Biochemist: The target is the ribonuclease VapC from Chloroflexota: MTYLVDSDWVADYLKGRPGAVTLLDRLFPDGIAISIVTFAEVCEGIYYGRDPKRNEQIFRRFLEGVIVVGISRPIARRFALIRGNLRAKGQLIPQPDLFIAATALHHRFTLLTRNAKDFERIHDLKLYQSELPAG

The starting binder is a nanobody: QVQLVESGGGLVQPGGSLRLSCAASGFTFKFYQFNWYRQVPGQGLEWVTSIIGKTRTYYADSVKGRFTVSRDNPKSTVSLQMNSLKPEDTGVYYCMALDLVVLLQRHWGQGTQVTVSS

This is the structural model for those sequences.
């Protein structure tokens, strides 16, 4: 099973937060992806945060074990369908999150996020529950 | 076609050592993560260890300190050094390659038997 990890979890991992390190290290054997949107959000935090050279080196090491997934035409079409549906219900969420959701749906990835409430509005999206057996 | 061939299994006494090898062909070796799994009698498939790049290694708690995974990119091989073997380490050991460039495609070897018995 492949996990799509959002920027909050990646940022916590790069900071060495024990919960994030423990969880993501457990998931690496199964395969980890990040969206190009998550890549951009993490880069912004590094470039405009404290100690960007050190944090860029840490991120480069993290990236050795992940796939960065771009936004294809099928992903963009799914984004449009989700966004239109949520707009009609008055339930819009931020566009970066919608691209992440569309990426997870297209590739059938399980999304790891701290903001499950917003993503629960998106049908068929698999969300990581805190404790799944490794198998 | 990607091929993985495990070797080095055998019969060994408790406390003994074995070195497993996984020979890979048909792809650009350096772009892959490698994993060892084992099929233990009476249990399902169990993850043992992973190696990402040259220095990033992960181990199941049951093998930490006893097993060491390494890779030799020029020779396209992954090795698993197993020390202080216990009867519960008995099983069929599988090498699995995970493609980190093309959407995490998985390739499995045929396995090698390890038996730890008096």
């Amino acid at each position: 099973m492949t996990y799509l990890v959002d920027s909050d979890w990646v940022a916590d991992y790069l900071k060495g937060r024990p919960g994030a390190v423990t969880l993501l290290d457990r998931l690496f054997p199964d395969g980890i992806a990040i969206s190009i949107v998550t890549f951009a959000e993490v880069c912004e935090g590094i470039y405009y945060g404290r100690d960007p050279k050190r944090n860029e080196q840490i991120f480069r090491r993290f990236l050795e074990g992940v796939i960065v997934v771009g936004i294809s035409r099928p992903i963009a079409r799914r984004f449009a369908l989700i966004r239109g549906n949520l707009r009609a219900k008055g339930q819009l969420i931020p566009q970066p999150d919608l691209f992440i959701a569309a990426t997870a749906l297209h590739h059938r990835f399980t999304l790891l996020t701290r903001n499950a409430k917003d993503f629960e509005r998106i049908h068929d999206l698999k969300l990581y529950q805190s404790e799944l057996p490794a198998g | 076609q990607v091929q993985l061939v495990e070797s080095g299994g055998g019969l060994v006494q408790p406390g003994g050592s074995l070195r497993l090898s996984c020979a890979a062909s048909g792809f650009t070796f350096k772009f892959y993560q490698f994993n060892w799994y084992r099929q233990v009698p009476g249990q399902g498939l169990e993850w043992v260890t992973s190696i990402i790049g040259k220095t990033r290694t992960y181990y199941a708690d049951s093998v930490k300190g006893r097993f060491t995974v390494s890779r030799d990119n020029p020779k396209s091989t992954v090795s698993l050094q197993m020390n202080s073997l216990k009867p519960e380490d008995t099983g069929v050991y599988y090498c699995m390659a995970l493609d980190l460039v093309v959407l995490l495609q998985r390739h499995w070897g045929q396995g090698t038997q390890v038996t730890v018995s008096s």

How does it sit on the target?

Structural biologist: The structures and the direction of every change in binding are computed, and none is confirmed by experiment. Numbering runs sequentially along each chain, without an antibody scheme.

In the binder's CDR2, Ile52, Arg56 and Tyr58 gather around target Phe28. Ile52 also meets target Gly65, Tyr58 lies against target Asp25, and Arg56 hydrogen-bonds to the backbone of target Arg61 and Phe62. Gln33 in CDR1 bonds to the Phe28 backbone, and framework Trp47 rests on target Pro29. From CDR3, Leu100 touches target Gly65, Leu103 touches target His107, and Arg106 bonds to the backbone of target Asp30. This design is the initial reference, meaning the best so far, on which each trial is built and against which it is judged.

Biochemist: What does V101F do?

Structural biologist: It is disfavored by the calculation. Val101 in CDR3 has no stable target contact, and with phenylalanine there the nanobody cannot be placed reliably. The ring may be too bulky, but no lost contact explains the result. Valine stays.

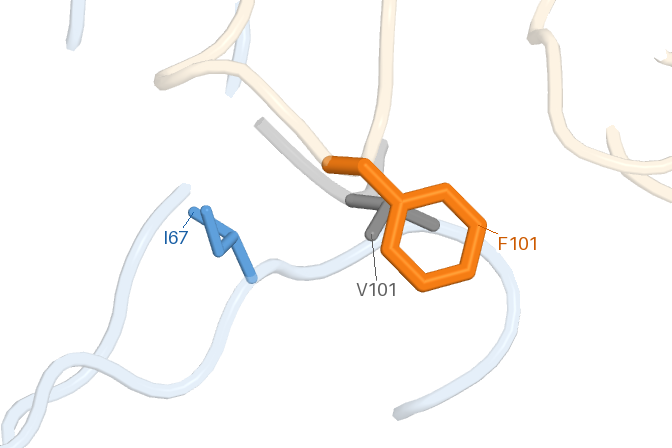
V101F near target Ile67, with the old side chain in gray, the new one in orange and the target in blue. Dashes in these pictures mark polar contacts in a single prediction; the text counts only contacts that most of the models share.

Biochemist: And Y58W, in CDR2?

Structural biologist: The calculation disfavors it too. Tyr58 lies against target Asp25 and Phe28, whereas the tryptophan variant has no dependable binding geometry. Perhaps the larger ring system fits poorly beside that helix. The reference is unchanged.

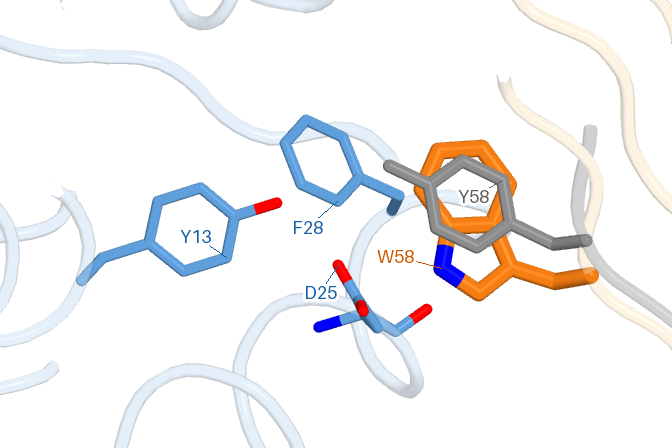
Y58W with target Tyr13, Asp25 and Phe28.

Biochemist: How about S50I+Y58L+V102E?

Structural biologist: That combination is favored and becomes the reference. In CDR2, Ser50 only grazes target Pro29, while Ile50 packs against both Phe28 and Pro29, a plausible gain in nonpolar burial. Leu58 keeps the contact with target Asp25 but gives up Phe28. Position 102 in CDR3 has no stable contact before or after. Elsewhere, binder Asn35 now meets Pro29, and binder Arg56 loses its bond to the target Arg61 backbone. The three changes arrive together, so none can take the credit alone.

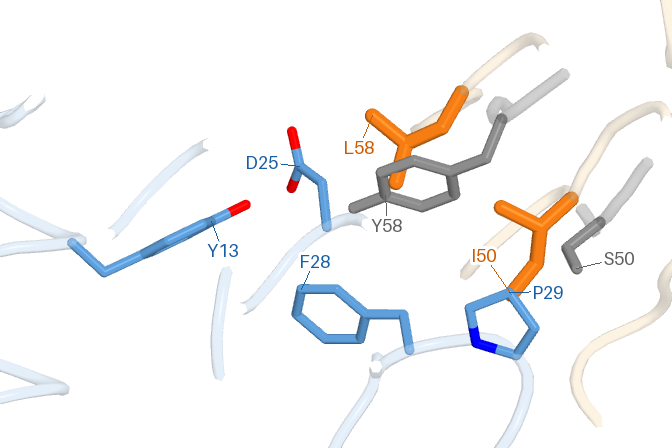
Y58L and S50I with target Tyr13, Asp25, Phe28 and Pro29.

Biochemist: What comes of G53H+L58H?

Structural biologist: This CDR2 pair is disfavored and dropped. His53 packs against target Glu64, which glycine hardly reaches, and His58 meets target Asp25 as leucine does. Binder Arg56 regains its bond to the target Arg61 backbone, but binder Leu103 loses target His107. With both gains and losses, the contacts give no clear explanation.

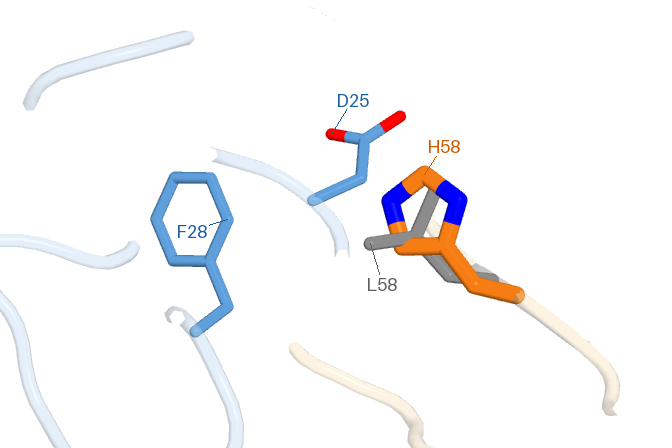
L58H with target Asp25 and Phe28.

Biochemist: And R56D+L58Y+L104Y?

Structural biologist: The calculation strongly disfavors it, so the reference stands. There, binder Arg56 hydrogen-bonds to target Tyr13, forms a salt bridge with Asp25 and lies on Phe28, though close to the target's positive Arg61. Binder Leu58 touches Asp25, and Leu104 in CDR3 sits against target Thr2, Gly31 and Ile67. The variant has no trustworthy pose. Aspartate at 56 could turn attraction to Asp25 into repulsion, but either tyrosine may also contribute.

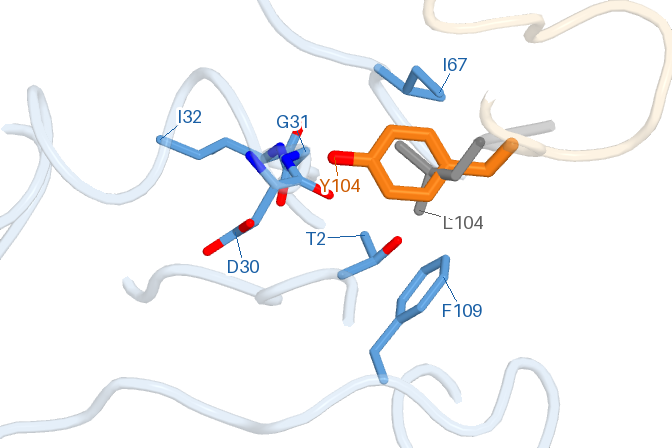
L104Y laid onto the earlier design's pose, with target Thr2, Gly31, Ile32 and Ile67.

Biochemist: What about V101T?

Structural biologist: This change is favored by the calculation and carried forward. Valine and threonine both just brush target Ile67, so the local contacts don't explain it. Binder Arg56 is no longer close to target Arg61, which may ease repulsion. Taken with the phenylalanine trial, this suggests that a small, polar side chain suits position 101.

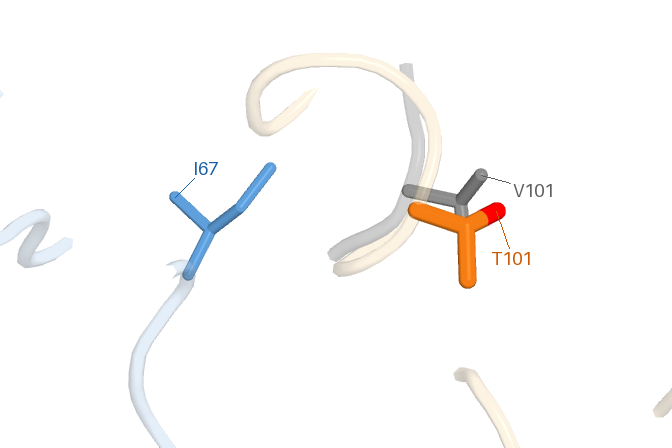
V101T beside target Ile67.

Biochemist: How does L104F fare?

Structural biologist: It comes out about even, and the reference keeps leucine. Both side chains lie against target Thr2, Gly31, Ile32 and Ile67, so the extra hydrophobic bulk finds no new partner.

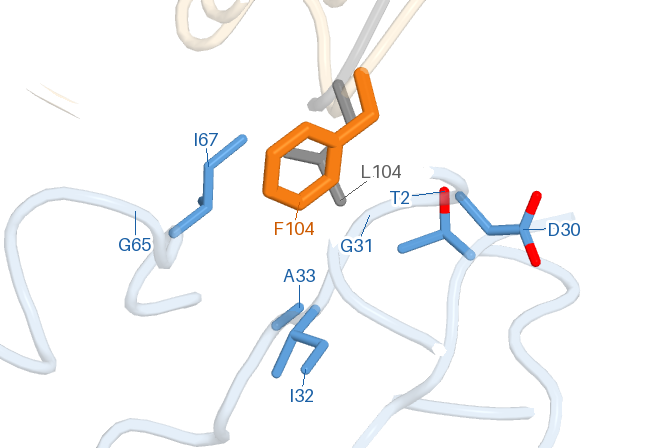
L104F with target Thr2, Gly31, Ile32 and Ile67.

Biochemist: And Q33N+T55D?

Structural biologist: The calculation favors the pair, and both join the reference. In CDR1, Gln33 hydrogen-bonds to the backbone of target Phe28; the shorter Asn33 instead bonds to the backbone of target Gly65 and packs against it. In CDR2, Thr55 skims target Arg61, while Asp55 has no stable contact in this model. Binder Leu100 gains target Val66, and binder Leu103 gains target Ile67. CDR3 may be settling more closely onto that stretch, though the trial doesn't show which change is responsible.

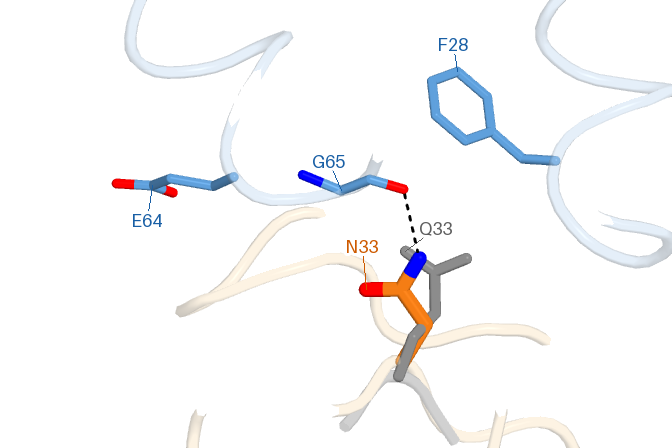
Q33N with target Phe28, Glu64 and Gly65.

Biochemist: What happens with K54N+M96T+R106S?

Structural biologist: It is heavily disfavored, and none of it is kept. In the reference, Lys54 in CDR2 only grazes target Glu64, and Met96 in CDR3 only grazes target Pro29, but binder Arg106 bonds to the backbone of target Met1 and Asp30. The variant cannot be positioned with confidence. Losing arginine's reach is a plausible cause, although it isn't isolated.

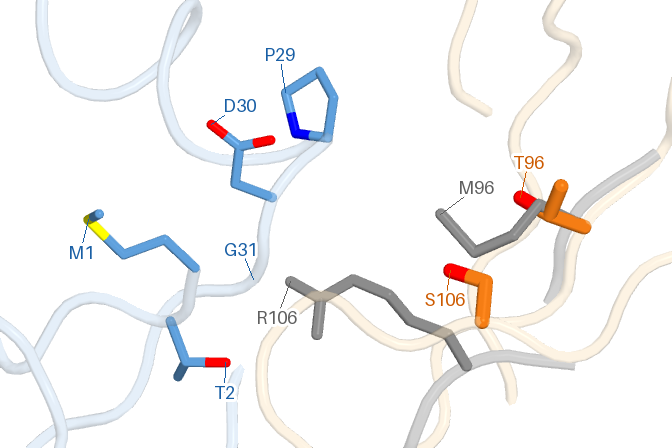
R106S and M96T laid onto the earlier design's pose, with target Met1, Pro29 and Asp30.

Biochemist: What about N33T+L100F?

Structural biologist: That pair is disfavored and set aside. Phe100 in CDR3 keeps leucine's contacts with target Gly65 and Val66 and adds Ile67. Binder Thr33, however, loses asparagine's hydrogen bond and packing at Gly65 and merely brushes target Glu64. The added packing may not make up for the lost bond.

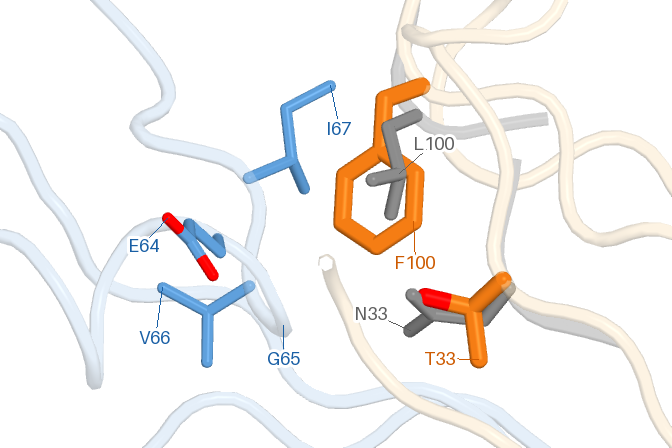
L100F and N33T with target Glu64, Gly65, Val66 and Ile67.

Biochemist: And F31N+L58Y?

Structural biologist: The calculation disfavors it, leaving the reference in place. Position 31 in CDR1 has no lasting target contact either way. Binder Tyr58 keeps leucine's packing on target Asp25 and adds a hydrogen bond to it, and binder Arg56 gains one to the target Arg61 backbone. These contacts don't account for the outcome, a reminder that extra hydrogen bonds need not improve predicted binding.

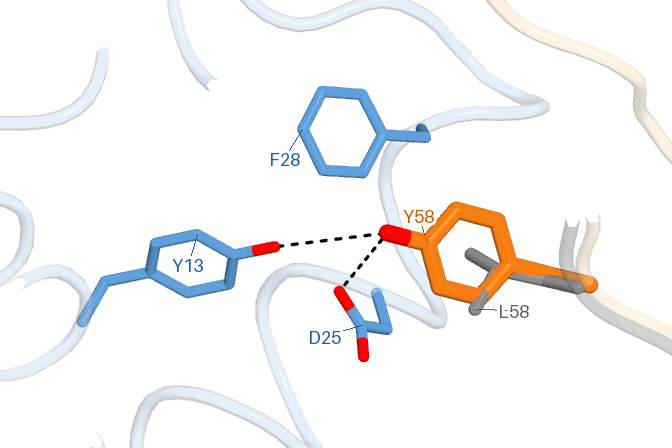
L58Y with target Tyr13, Asp25 and Phe28.

Biochemist: How does I50A+K54R+L103I do?

Structural biologist: It is disfavored and not adopted. Binder Arg54 does much more than lysine, forming a salt bridge and a backbone hydrogen bond with target Glu64 and packing against both Glu64 and the like-charged Arg61. Binder Ile103 keeps target His107 and trades Ile67 for Phe109. Binder Ala50 loses isoleucine's hold on target Phe28 and Pro29. Uncovering that hydrophobic patch, perhaps along with the charge repulsion, may outweigh the gains.

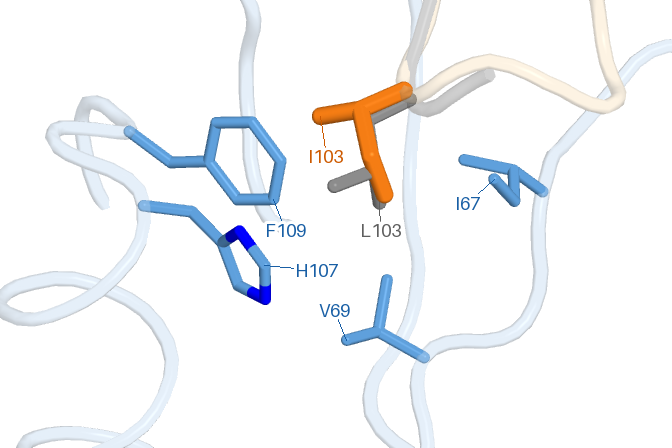
L103I with target Ile67, Val69, His107 and Phe109.

Biochemist: What of I52S+L58K?

Structural biologist: The calculation disfavors it by a wide margin, so both changes are discarded. In the reference, Ile52 rests on target Phe28 and Leu58 on target Asp25; the variant yields no reliable complex. Lysine could in principle pair with Asp25, but nothing here shows that, and serine probably leaves Phe28 less well covered.

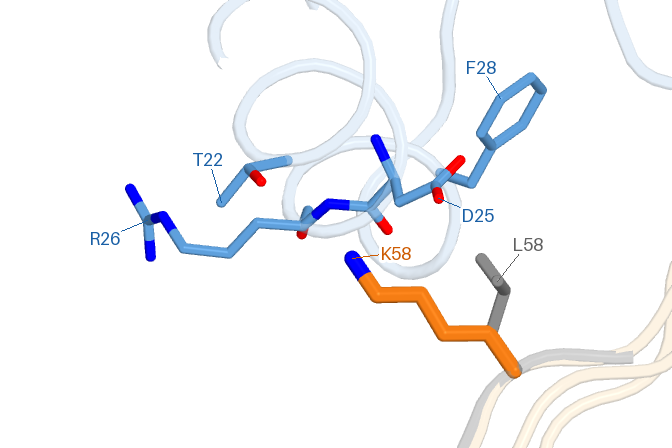
L58K laid onto the earlier design's pose, with target Thr22, Asp25, Arg26 and Phe28.

Biochemist: And L58T+L103M+R106Y?

Structural biologist: This set is strongly disfavored, and the reference holds. Binder Thr58 loses target Asp25, and binder Met103 loses target Ile67 and His107. Tyr106, like arginine, bonds to the backbone of target Met1 and Asp30. The disturbance spreads: binder Leu100 loses target Val66, binder Leu104 leaves target Thr2 and Gly31 while gaining Phe109, and binder Arg56 approaches the target's positive Arg61. The broad loss of packing seems the likeliest reason.

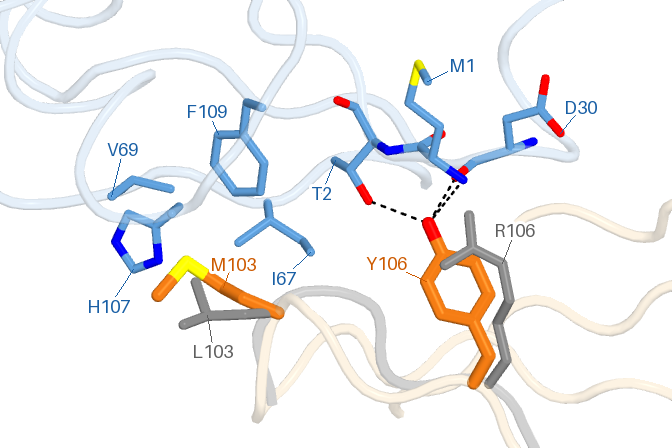
R106Y and L103M with target Met1, Asp30, Ile67 and His107.

Biochemist: What does N33H+L103Y give?

Structural biologist: The calculation sharply disfavors it, and neither change is kept. Binder His33 still touches target Gly65, but its backbone hydrogen bond moves from Gly65 to Glu64. Binder Tyr103 retains target Ile67 and His107 and adds Val69. Meanwhile binder Ile50 loses target Phe28, and binder Leu100 loses target Gly65 and Val66. The larger rings may make their own contacts at the cost of prying others apart.

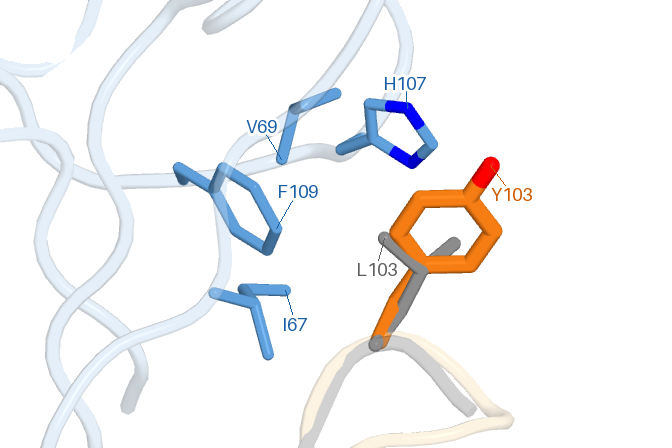
L103Y with target Ile67, Val69, His107 and Phe109.

Biochemist: And L104H?

Structural biologist: It is favored by the calculation and becomes the reference. Leucine lies against target Thr2, Gly31, Ile32 and Ile67. Histidine keeps Ile67, exchanges the others for target His107 and Phe109, and hydrogen-bonds to His107. Binder Arg106 also gains a bond to Thr2. Since phenylalanine makes no clear difference here, the benefit plausibly comes from a compact ring that can also hydrogen-bond.

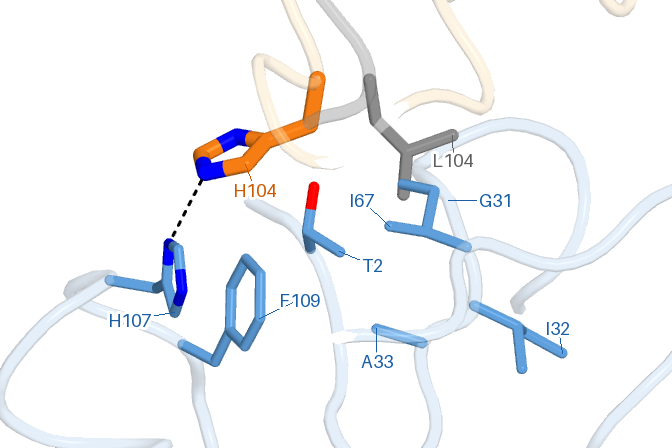
L104H with target Thr2, Ile67, His107 and Phe109.

Biochemist: Which design is best overall?

Structural biologist: The one carrying Q33N+S50I+T55D+Y58L+V101T+V102E+L104H: QVQLVESGGGLVQPGGSLRLSCAASGFTFKFYNFNWYRQVPGQGLEWVTIIIGKDRTLYADSVKGRFTVSRDNPKSTVSLQMNSLKPEDTGVYYCMALDLTELHQRHWGQGTQVTVSS

The calculation strongly favors it over the start, and its interface is predicted with confidence. In this model, binder Asp55 forms a salt bridge with target Arg61, and binder Glu102 lies on target Val69 and bonds to the Gly70 backbone. Neither has a stable contact when first introduced, and neither is tested alone.

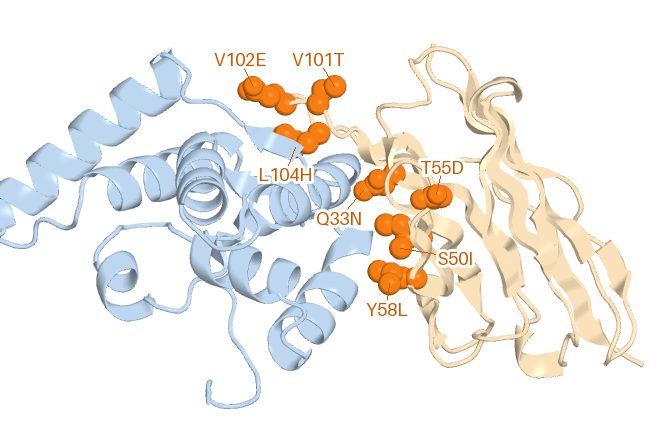
The whole final complex, with the target in pale blue, the binder in pale orange and side chains that differ from the start as orange spheres.

Biochemist: So what does this target want from a binder?

Structural biologist: The predictions favor hydrophobic cover for target Phe28 and Pro29, supplied by binder Trp47, Ile50 and Ile52, with Leu58 against target Asp25 and Leu100 over target Gly65 and Val66. Around that packing they favor hydrogen bonds to the target's backbone, from binder Asn33 to Gly65, Asn35 to Pro29 and Arg106 to Asp30. The acidic side chains at binder 55 and 102 also find partners. The clearest evidence, from single changes, supports a small, polar threonine at binder 101 and a hydrogen-bonding histidine at 104.

The predictions argue against phenylalanine at 101 and tryptophan at 58. Less certainly, because those changes come in combinations, they argue against shrinking Ile50 or Ile52, reversing the charge of Arg56, shortening Arg106, or replacing Asn33, Leu58 or Leu103 in the binder. They tend to disfavor new contacts that come at the expense of the hold on target Phe28 and Gly65.